# Mutating a nanobody against Gar1

How can a binder grip a surface where greasy and polar side chains lie side by side? This site mixes leucine, isoleucine and aromatic rings with amides and charges, spread over strands, loops and a helix. Covering the nonpolar groups is generally favorable, but polar groups stripped of water need new partners.

The target is the H/ACA RNA-protein complex protein Gar1 from a Candidatus Helarchaeota archaeon, and the binder is a nanobody. Every structure here is predicted, and every outcome comes from scoring those models rather than from measurement.

Target sequence: MRRINKVLHVSNQKHLIVRVAPNQINVLKIGQTVVTENLTKLGRIFDIFGPVNHPFVSIKLNPDIMGAENLVGEMIYSFEEKKSKKRKRNS

Starting nanobody: QVQLQESGGGLVQAGGSLRLSCAASGSISGIDAMGWYRQAPGKLRELVAAINNDGETMYADSVKGRFTISRDNAKNTVYLQMNSLKAEDTAVYYCNARKLRGVTSDGYWGQGTQVTVSS

This is the structural model for those sequences.
């Protein structure tokens, strides 16, 4: 996983908005899973946008995430899941 | 109210191995995740590895394939097996336990254990 940054705010469409450094753009990719430090899956990177020297990332939250406003100021991480990692019977 | 006691730090040559242990005590029944962070001088504390109650694990890219986090639920102890150590792994390593509060969590920290990797 890679550190993204602390959540800046929650948009009206329930996206997390995060400022990122310009050197993070090449390693963050649309569709990467976003997690908390507890391995709570929040959603996926939806867009990377803004000026080249002041970029932002948006994360589309999963529909079951409640209390998204409480994530403001919390550190979030990108997690690139390898294929065939899931085990359906492992519960 | 959760106490964490770390052990296993020390001085090791590059390419060597260490195993860190962290025993949790106190009000441990609500712990949802445990992990290891590290902080080198002049750097921010960074997440190294985490494990949740389902046994799912997460590793920093810089340690993936070299470090393994595991948990012994009977002993309420988390381990970090550190192999193929490099000079850049030199840091104070902190054990962390978290209790979920919705999408956030309350965190509890150990005092840290020094790991020094010599060349």
């Amino acid at each position: 996983m890679r550190r993204i940054n602390k959540v800046l705010h929650v948009s009206n469409q329930k996206h997390l908005i995060v400022r990122v450094a310009p050197n993070q753009i090449n390693v963050l990719k649309i569709g990467q899973t976003v997690v908390t430090e507890n391995l709570t899956k929040l959603g996926r990177i939806f867009d990377i946008f803004g000026p080249v020297n002041h970029p932002f990332v948006s994360i589309k939250l999963n529909p079951d995430i409640m209390g998204a406003e409480n994530l403001v100021g919390e550190m979030i991480y990108s997690f690139e899941e390898k294929k065939s990692k899931k085990r359906k019977r492992n519960s | 109210q959760v106490q964490l006691q770390e052990s296993g730090g020390g001085l090791v040559q590059a390419g060597g191995s260490l195993r860190l242990s962290c025993a949790a005590s106190g009000s441990i029944s609500g712990i949802d995740a445990m992990g290891w962070y590290r902080q080198a001088p002049g750097k921010l504390r960074e997440l190294v590895a985490a494990i949740n109650n389902d046994g799912e694990t997460m590793y920093a890219d810089s340690v993936k394939g070299r470090f393994t986090i595991s948990r012994d639920n009977a002993k309420n102890t988390v381990y970090l097996q550190m192999n193929s150590l490099k000079a850049e792994d030199t840091a104070v390593y902190y054990c962390n336990a978290r209790k979920l509060r919705g999408v956030t969590s309350d965190g509890y920290w150990g005092q840290g254990t020094q790991v020094t990797v010599s060349s």

Numbering runs sequentially along each chain, not by an antibody scheme. Each trial mutates the baseline, meaning the best design so far, and is compared with it.

## Trial 1: A50L and N52Q

In the binder's CDR2, A50 grazes target E37 and L39, while N52 rests against L39. What happens when both grow?

Result: The pair is far inferior by the score and is discarded. No reliable pose emerges, so new contacts cannot be read. Space beside this target loop may be tight, though either mutation could be responsible.

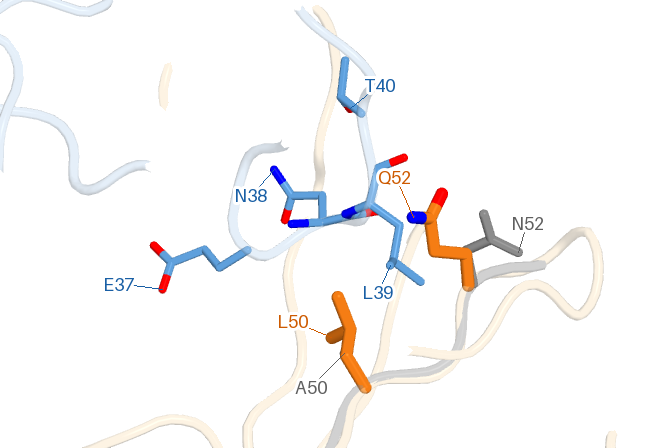
A50L and N52Q, overlaid on the earlier pose near target E37, N38 and L39, with old side chains gray, new ones orange and target residues blue. Here and below, any dashes link polar atoms that lie close in one sampled model; a bond that most other predictions lack is treated as absent in the text.

## Trial 2: V103H

Binder V103, in CDR3, lies against target I65 and L71. How does histidine fare here?

Result: V103H is predicted to diminish binding sharply, and valine stays. The model cannot place the binder with confidence. A polar ring probably makes a poor partner for these aliphatic side chains.

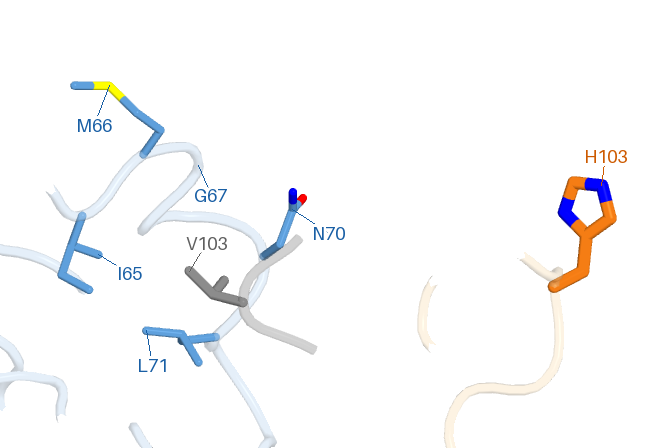
V103H, overlaid on the earlier pose near target I65 and L71.

## Trial 3: D32N and V103I

Binder D32, in CDR1, has no consistent target contact, and V103 touches target I65 and L71. What follows from removing the charge of one and lengthening the other?

Result: The pair comes out ahead in the prediction and becomes the baseline. N32 contacts and hydrogen-bonds to target N38. I103 keeps valine's partners and adds L42, while binder A60 loses touch with target M1. Isoleucine plausibly fills the nonpolar patch better, but the trial does not separate the mutations.

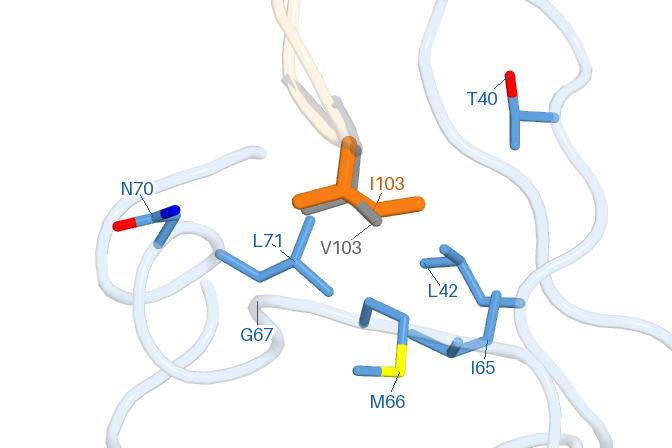
V103I among target L42, I65 and L71.

## Trial 4: M58L and T104V

Binder M58, in CDR2, touches target M1, V35, E37, L39 and F79. T104, in CDR3, meets N70 and E74. Does the site prefer branched hydrocarbons at these positions?

Result: The score is about level, and neither mutation is kept. L58 retains M1, L39 and F79, while V104 adds L71. Binder A50 settles against L39, and binder S105 trades its hydrogen bond to target N38 for simple contact. Gains and losses may cancel.

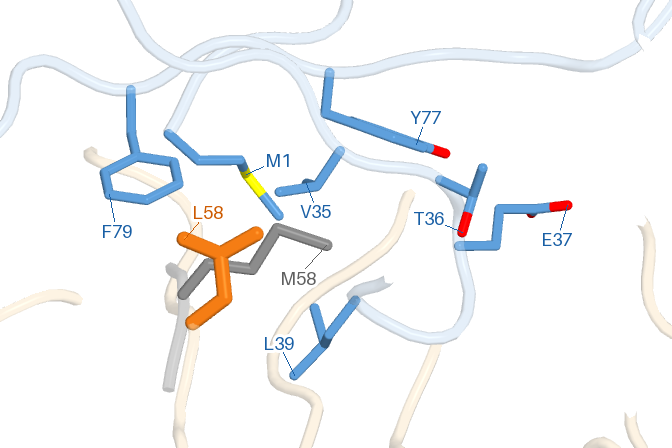
M58L beside target M1, V35, L39 and F79.

## Trial 5: E56T

Binder E56, in CDR2, forms a salt bridge with target K41. What does a short, neutral threonine do in its place?

Result: Predicted binding hardly changes, so E56 stays. T56 only brushes target L39 and F79, and binder S105 loses its hydrogen bond to N38. The salt bridge seems to be worth little, as is common when water competes for the charges.

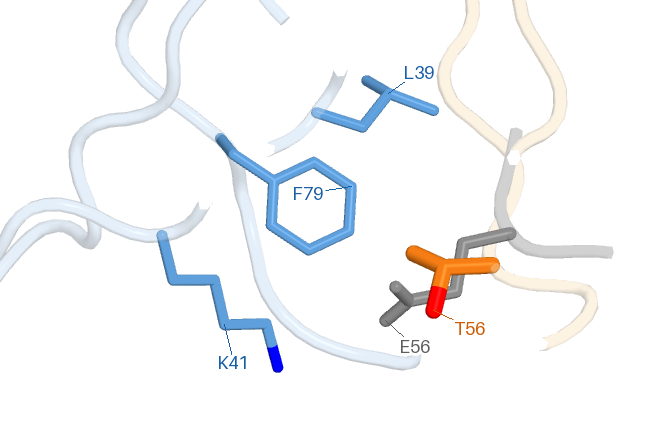
E56T near target L39, K41 and F79.

## Trial 6: N52T

Binder N52 leans on target L39. How does threonine compare?

Result: N52T is expected to reduce affinity and is dropped. T52 still touches L39, and binder A50 joins it, but at target N38 the contact from binder A33 and the hydrogen bond from S105 disappear. Threonine's branch near the backbone may shift the fit against this loop. The hydrogen bond is an unlikely explanation by itself, since level variants lose it too.

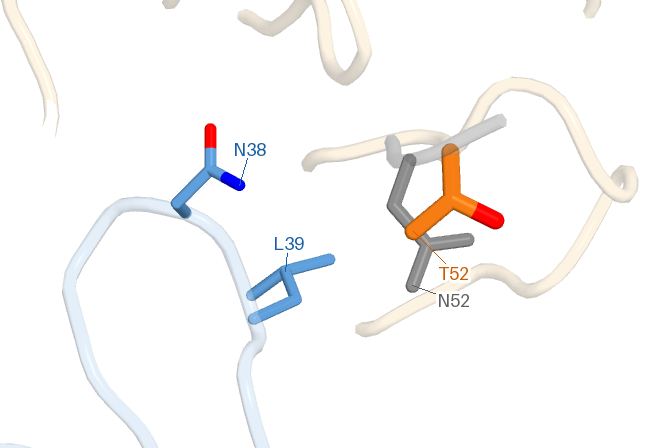
N52T beside target N38 and L39.

## Trial 7: L100R

Binder L100, in CDR3, rests on target N38. What is the effect of a long, positively charged side chain?

Result: The prediction is essentially a tie, and leucine remains. R100 merely skims N38 and T40, forming no salt bridge, and binder S105 again loses its hydrogen bond. Position 100 appears to contribute little.

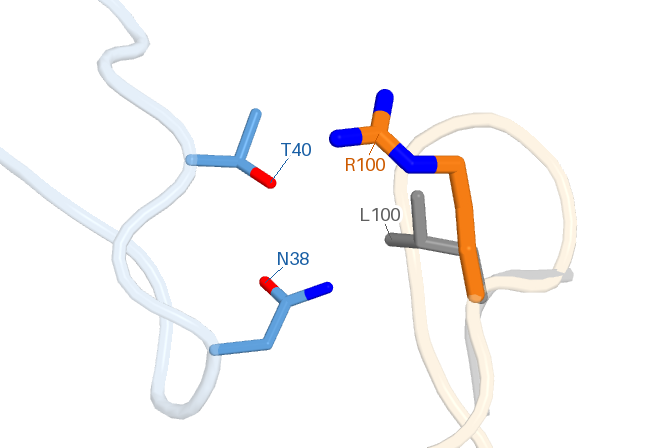
L100R near target N38 and T40.

## Trial 8: I103W and S105T

In the binder's CDR3, I103 contacts target L42, I65 and L71, and S105 hydrogen-bonds to N38. How does added bulk at both positions fare?

Result: This variant falls far behind in the prediction and is set aside. It has no dependable pose. Tryptophan may be too large for the patch that holds isoleucine, though S105T could share the blame.

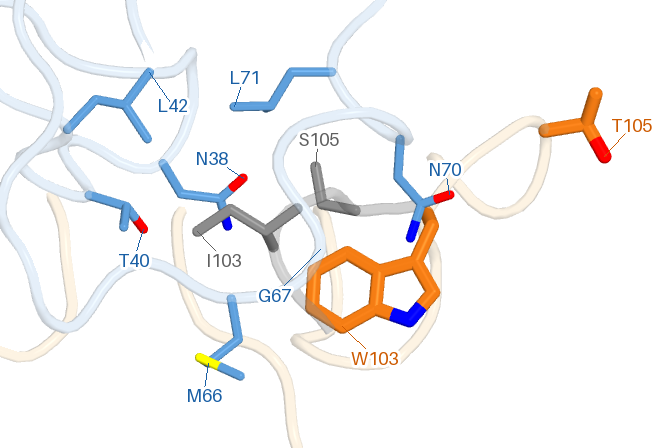
I103W and S105T, overlaid on the earlier pose near target N38, L42 and L71.

## Trial 9: M58F

Binder M58 sits among target M1, V35, E37, L39 and F79. Does an aromatic ring suit this largely nonpolar spot?

Result: M58F is predicted to diminish binding greatly and is not kept. The complex is too uncertain to show contacts. Since leucine was tolerated here, the likely trouble is shape: a broad, rigid ring cannot adjust as methionine can.

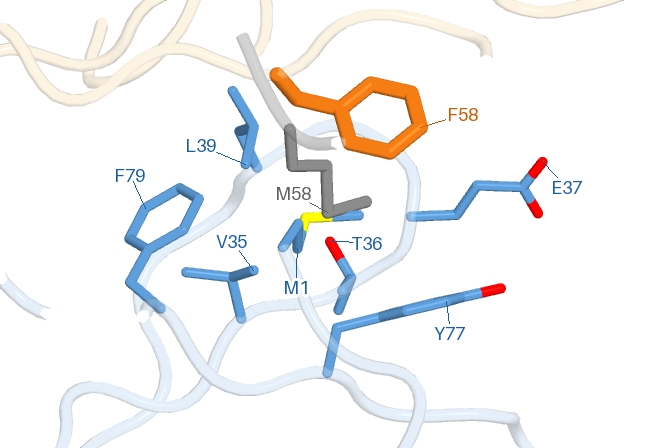
M58F among target M1, V35, L39 and F79.

## Trial 10: E56F and Y59A

In the binder's CDR2, E56 pairs with target K41, and Y59 makes a backbone-to-backbone hydrogen bond with M1. What happens when the first gains a ring and the second loses one?

Result: The pair is superior by the score and becomes the baseline. F56 lies against target L39, K41 and F79, and A59 keeps the backbone bond, which needs no particular side chain. Binder A50 gains contact with L39, while S105 touches N38 without its hydrogen bond. Covering nonpolar surface with F56 is a plausible source of the gain, but Y59A may contribute.

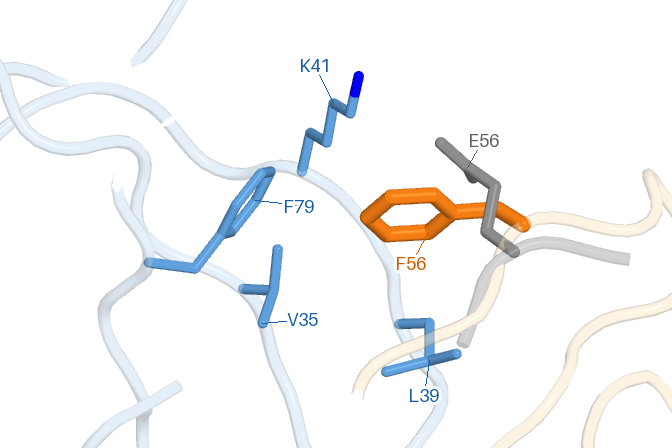
E56F beside target L39, K41 and F79.

## Trial 11: N32Y and R98N

Binder N32 now only grazes target N38. R98, in CDR3, lies along E37 and N38 and forms a salt bridge with E37. What do tyrosine and asparagine bring?

Result: Affinity is expected to drop steeply, so both are rejected. Y32 barely reaches N38, L39 and T40, and N98 touches only N38. Binder D61 and T104 also lose their packing against target R2 and E74, respectively. Losing the E37 salt bridge is a likely cause, although N32Y is not ruled out.

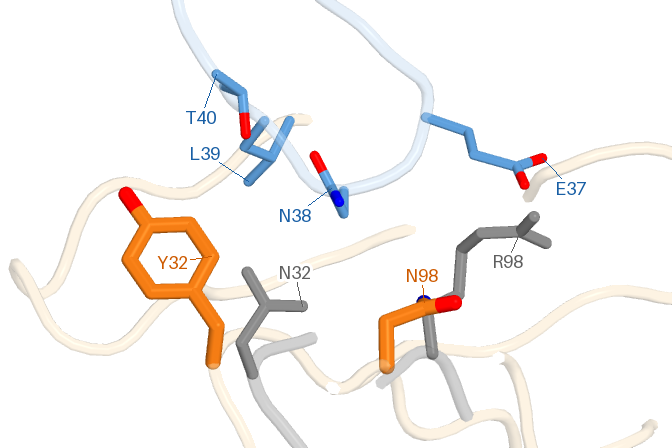
R98N and N32Y near target E37, N38, L39 and T40.

## Trial 12: M58L

Binder M58 currently touches target M1, V35, L39 and F79. How does leucine perform by itself, with F56 and A59 in place?

Result: M58L is predicted to boost binding and joins the baseline. L58 keeps M1, L39 and F79 but gives up V35, so the contacts alone do not explain the gain. Leucine may fit more neatly beside F56, which shares L39 and F79. Different neighbors, or the absence of T104V, could account for the contrast with trial 4.

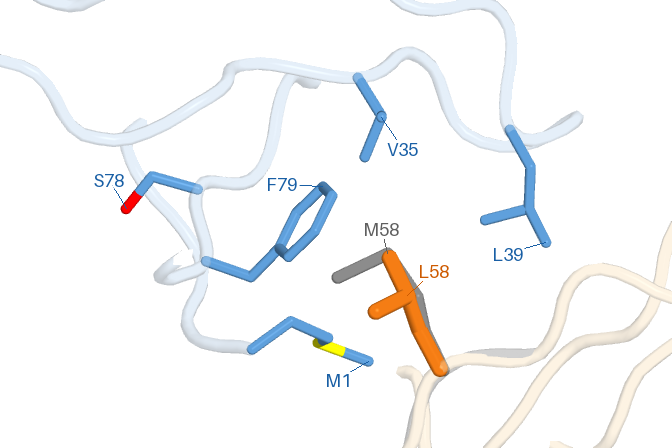
M58L next to target M1, V35, L39 and F79.

## Trial 13: R98L and I103N

Binder R98 bridges to target E37, and I103 nestles against L42, I65 and L71. What if the charged residue turns nonpolar and the nonpolar one polar?

Result: By the score this design is far inferior, and the baseline stands. No trustworthy pose is found. Leucine cannot pair with E37's charge, and asparagine brings an amide to a greasy patch, so either mismatch might suffice.

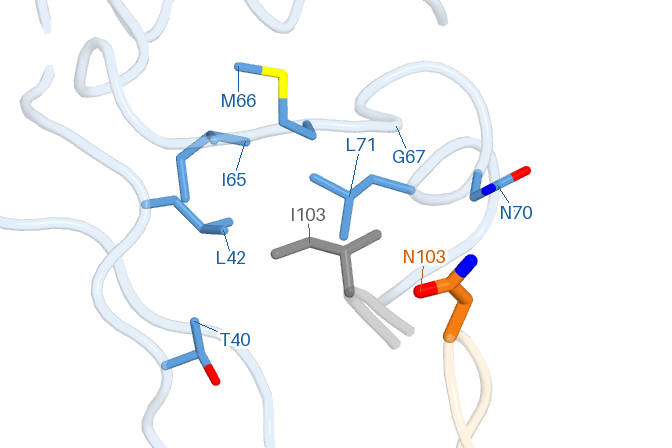
I103N, overlaid on the earlier pose near target L42, I65 and L71.

## Trial 14: N32D and T104V

Binder N32 is at the fringe of target N38, and T104 contacts N70 and E74. What comes of restoring aspartate at 32 and swapping threonine's hydroxyl for a methyl?

Result: The variant comes out about even and is not adopted. D32 hydrogen-bonds to N38, V104 adds L71, and binder A60 loses target M1. Either residue seems acceptable at 32, which hints, without proving, that V103I drove the gain in trial 3.

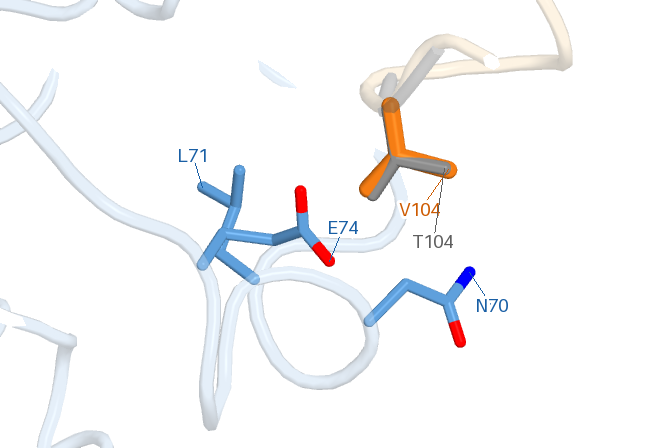
T104V beside target N70, L71 and E74.

## Trial 15: T104I

Binder T104 meets the target at helical N70 and at E74. Does a larger nonpolar side chain matter here?

Result: Expected affinity is much the same, and threonine is retained. I104 adds L71, as valine did. This position probably lies at the rim, where extra contact earns little.

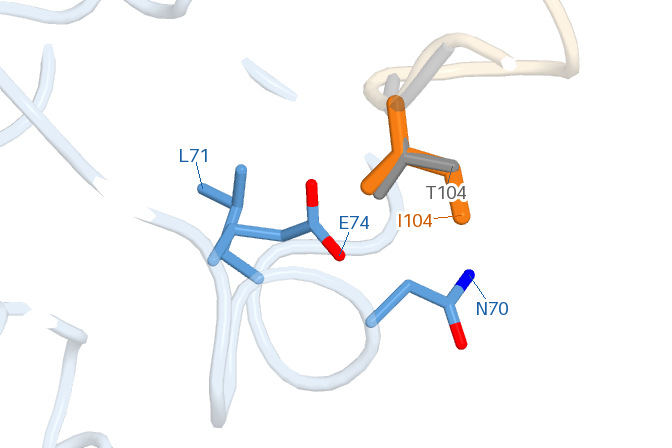
T104I beside target N70, L71 and E74.

## Trial 16: A33S

Binder A33, in CDR1, sits against target N38. What does a hydroxyl next to that amide do?

Result: The score scarcely moves, so alanine stays. S33 keeps the contact but makes no hydrogen bond to the target, although binder N32 gains one with N38. Both small residues appear to fit.

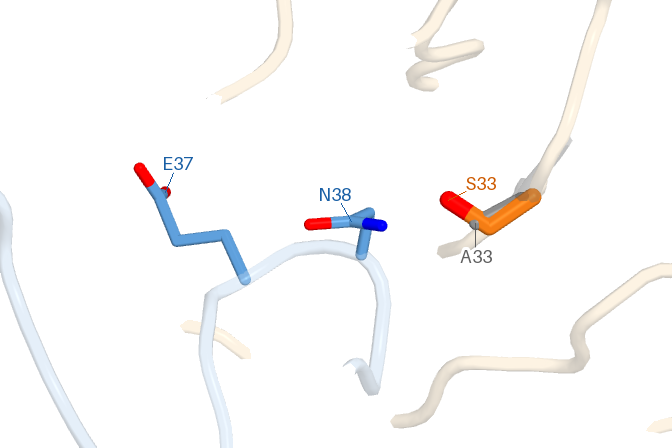
A33S near target E37 and N38.

## Trial 17: F56L and I103Y

Binder F56 covers target L39, K41 and F79, while I103 touches L42, I65 and L71. How does leucine at 56 combine with tyrosine at 103?

Result: The combination lands far behind in the prediction and is discarded. L56 holds only L39. Y103 loses L42 but touches M66 and hydrogen-bonds to its backbone. Binder N32 and N52 gain hydrogen bonds to target N38 and the L39 backbone, while A60 loses M1 and T104 loses N70. The new bonds apparently cannot offset poorer nonpolar packing, though the two mutations' shares are unknown.

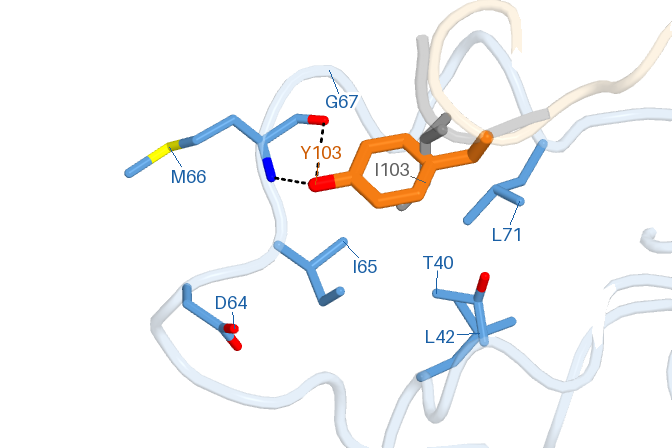
I103Y among target L42, I65, M66 and L71.

## Trial 18: L58A

Binder L58 contacts target M1, L39 and F79. What happens when it is trimmed to a methyl group?

Result: L58A is predicted to diminish binding, and leucine stays. A58 touches the same residues but presumably fills the space less well. Binder A60 and S105 lose contact with target M1 and N38, respectively, while N32 and N52 gain the same hydrogen bonds as in trial 17.

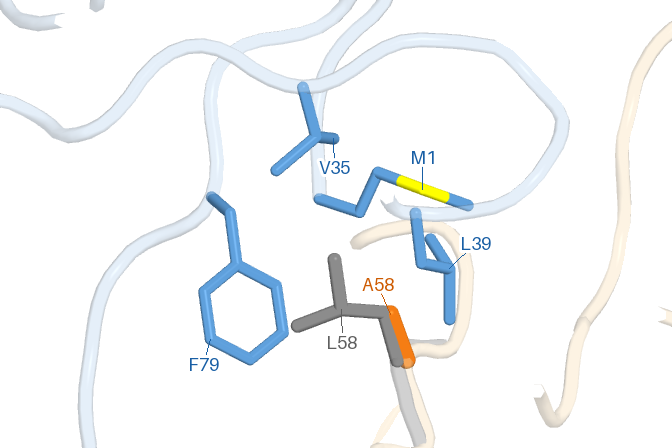
L58A near target M1, L39 and F79.

## The resulting design

The best design is the one from trial 12, carrying D32N, E56F, M58L, Y59A and V103I. It is far superior to the start by the score, and its interface is predicted with confidence.

Final nanobody: QVQLQESGGGLVQAGGSLRLSCAASGSISGINAMGWYRQAPGKLRELVAAINNDGFTLAADSVKGRFTISRDNAKNTVYLQMNSLKAEDTAVYYCNARKLRGITSDGYWGQGTQVTVSS

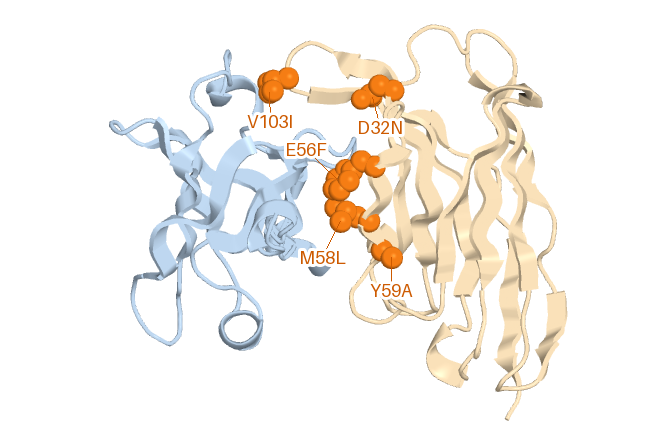
The final complex, with the target pale blue, the binder pale orange and side chains that differ from the start as orange spheres.

## What does this target want from a binder?

The predictions favor well-fitted nonpolar side chains on two patches. Against target L42, I65 and L71, binder position 103 does best with a branched aliphatic residue, isoleucine in the leading design. Histidine fares badly there, as do the paired variants containing tryptophan, tyrosine or asparagine. Around target M1, L39 and F79, the favored combination is phenylalanine at 56 and leucine at 58, with alanine accepted at 59. At 58, alanine seems too small and phenylalanine too bulky.

Between these patches, the models favor keeping binder R98 paired with target E37, though it was only mutated alongside other residues. They also favor N52 over threonine and warn against enlarging 50 and 52 together. Binder framework residues complete the modelled interface without having been tested: Y37 hydrogen-bonds to target E37, L47 rests on M1 and Y77, and D61 bonds to the M1 backbone and forms a salt bridge with R2.

Binder positions 33, 100 and 104 tolerate the substitutions tried, and 32 accepts aspartate or asparagine. Extra hydrogen bonds to target N38 bring no consistent predicted gain, and the predictions argue against giving up a snug nonpolar fit to obtain them.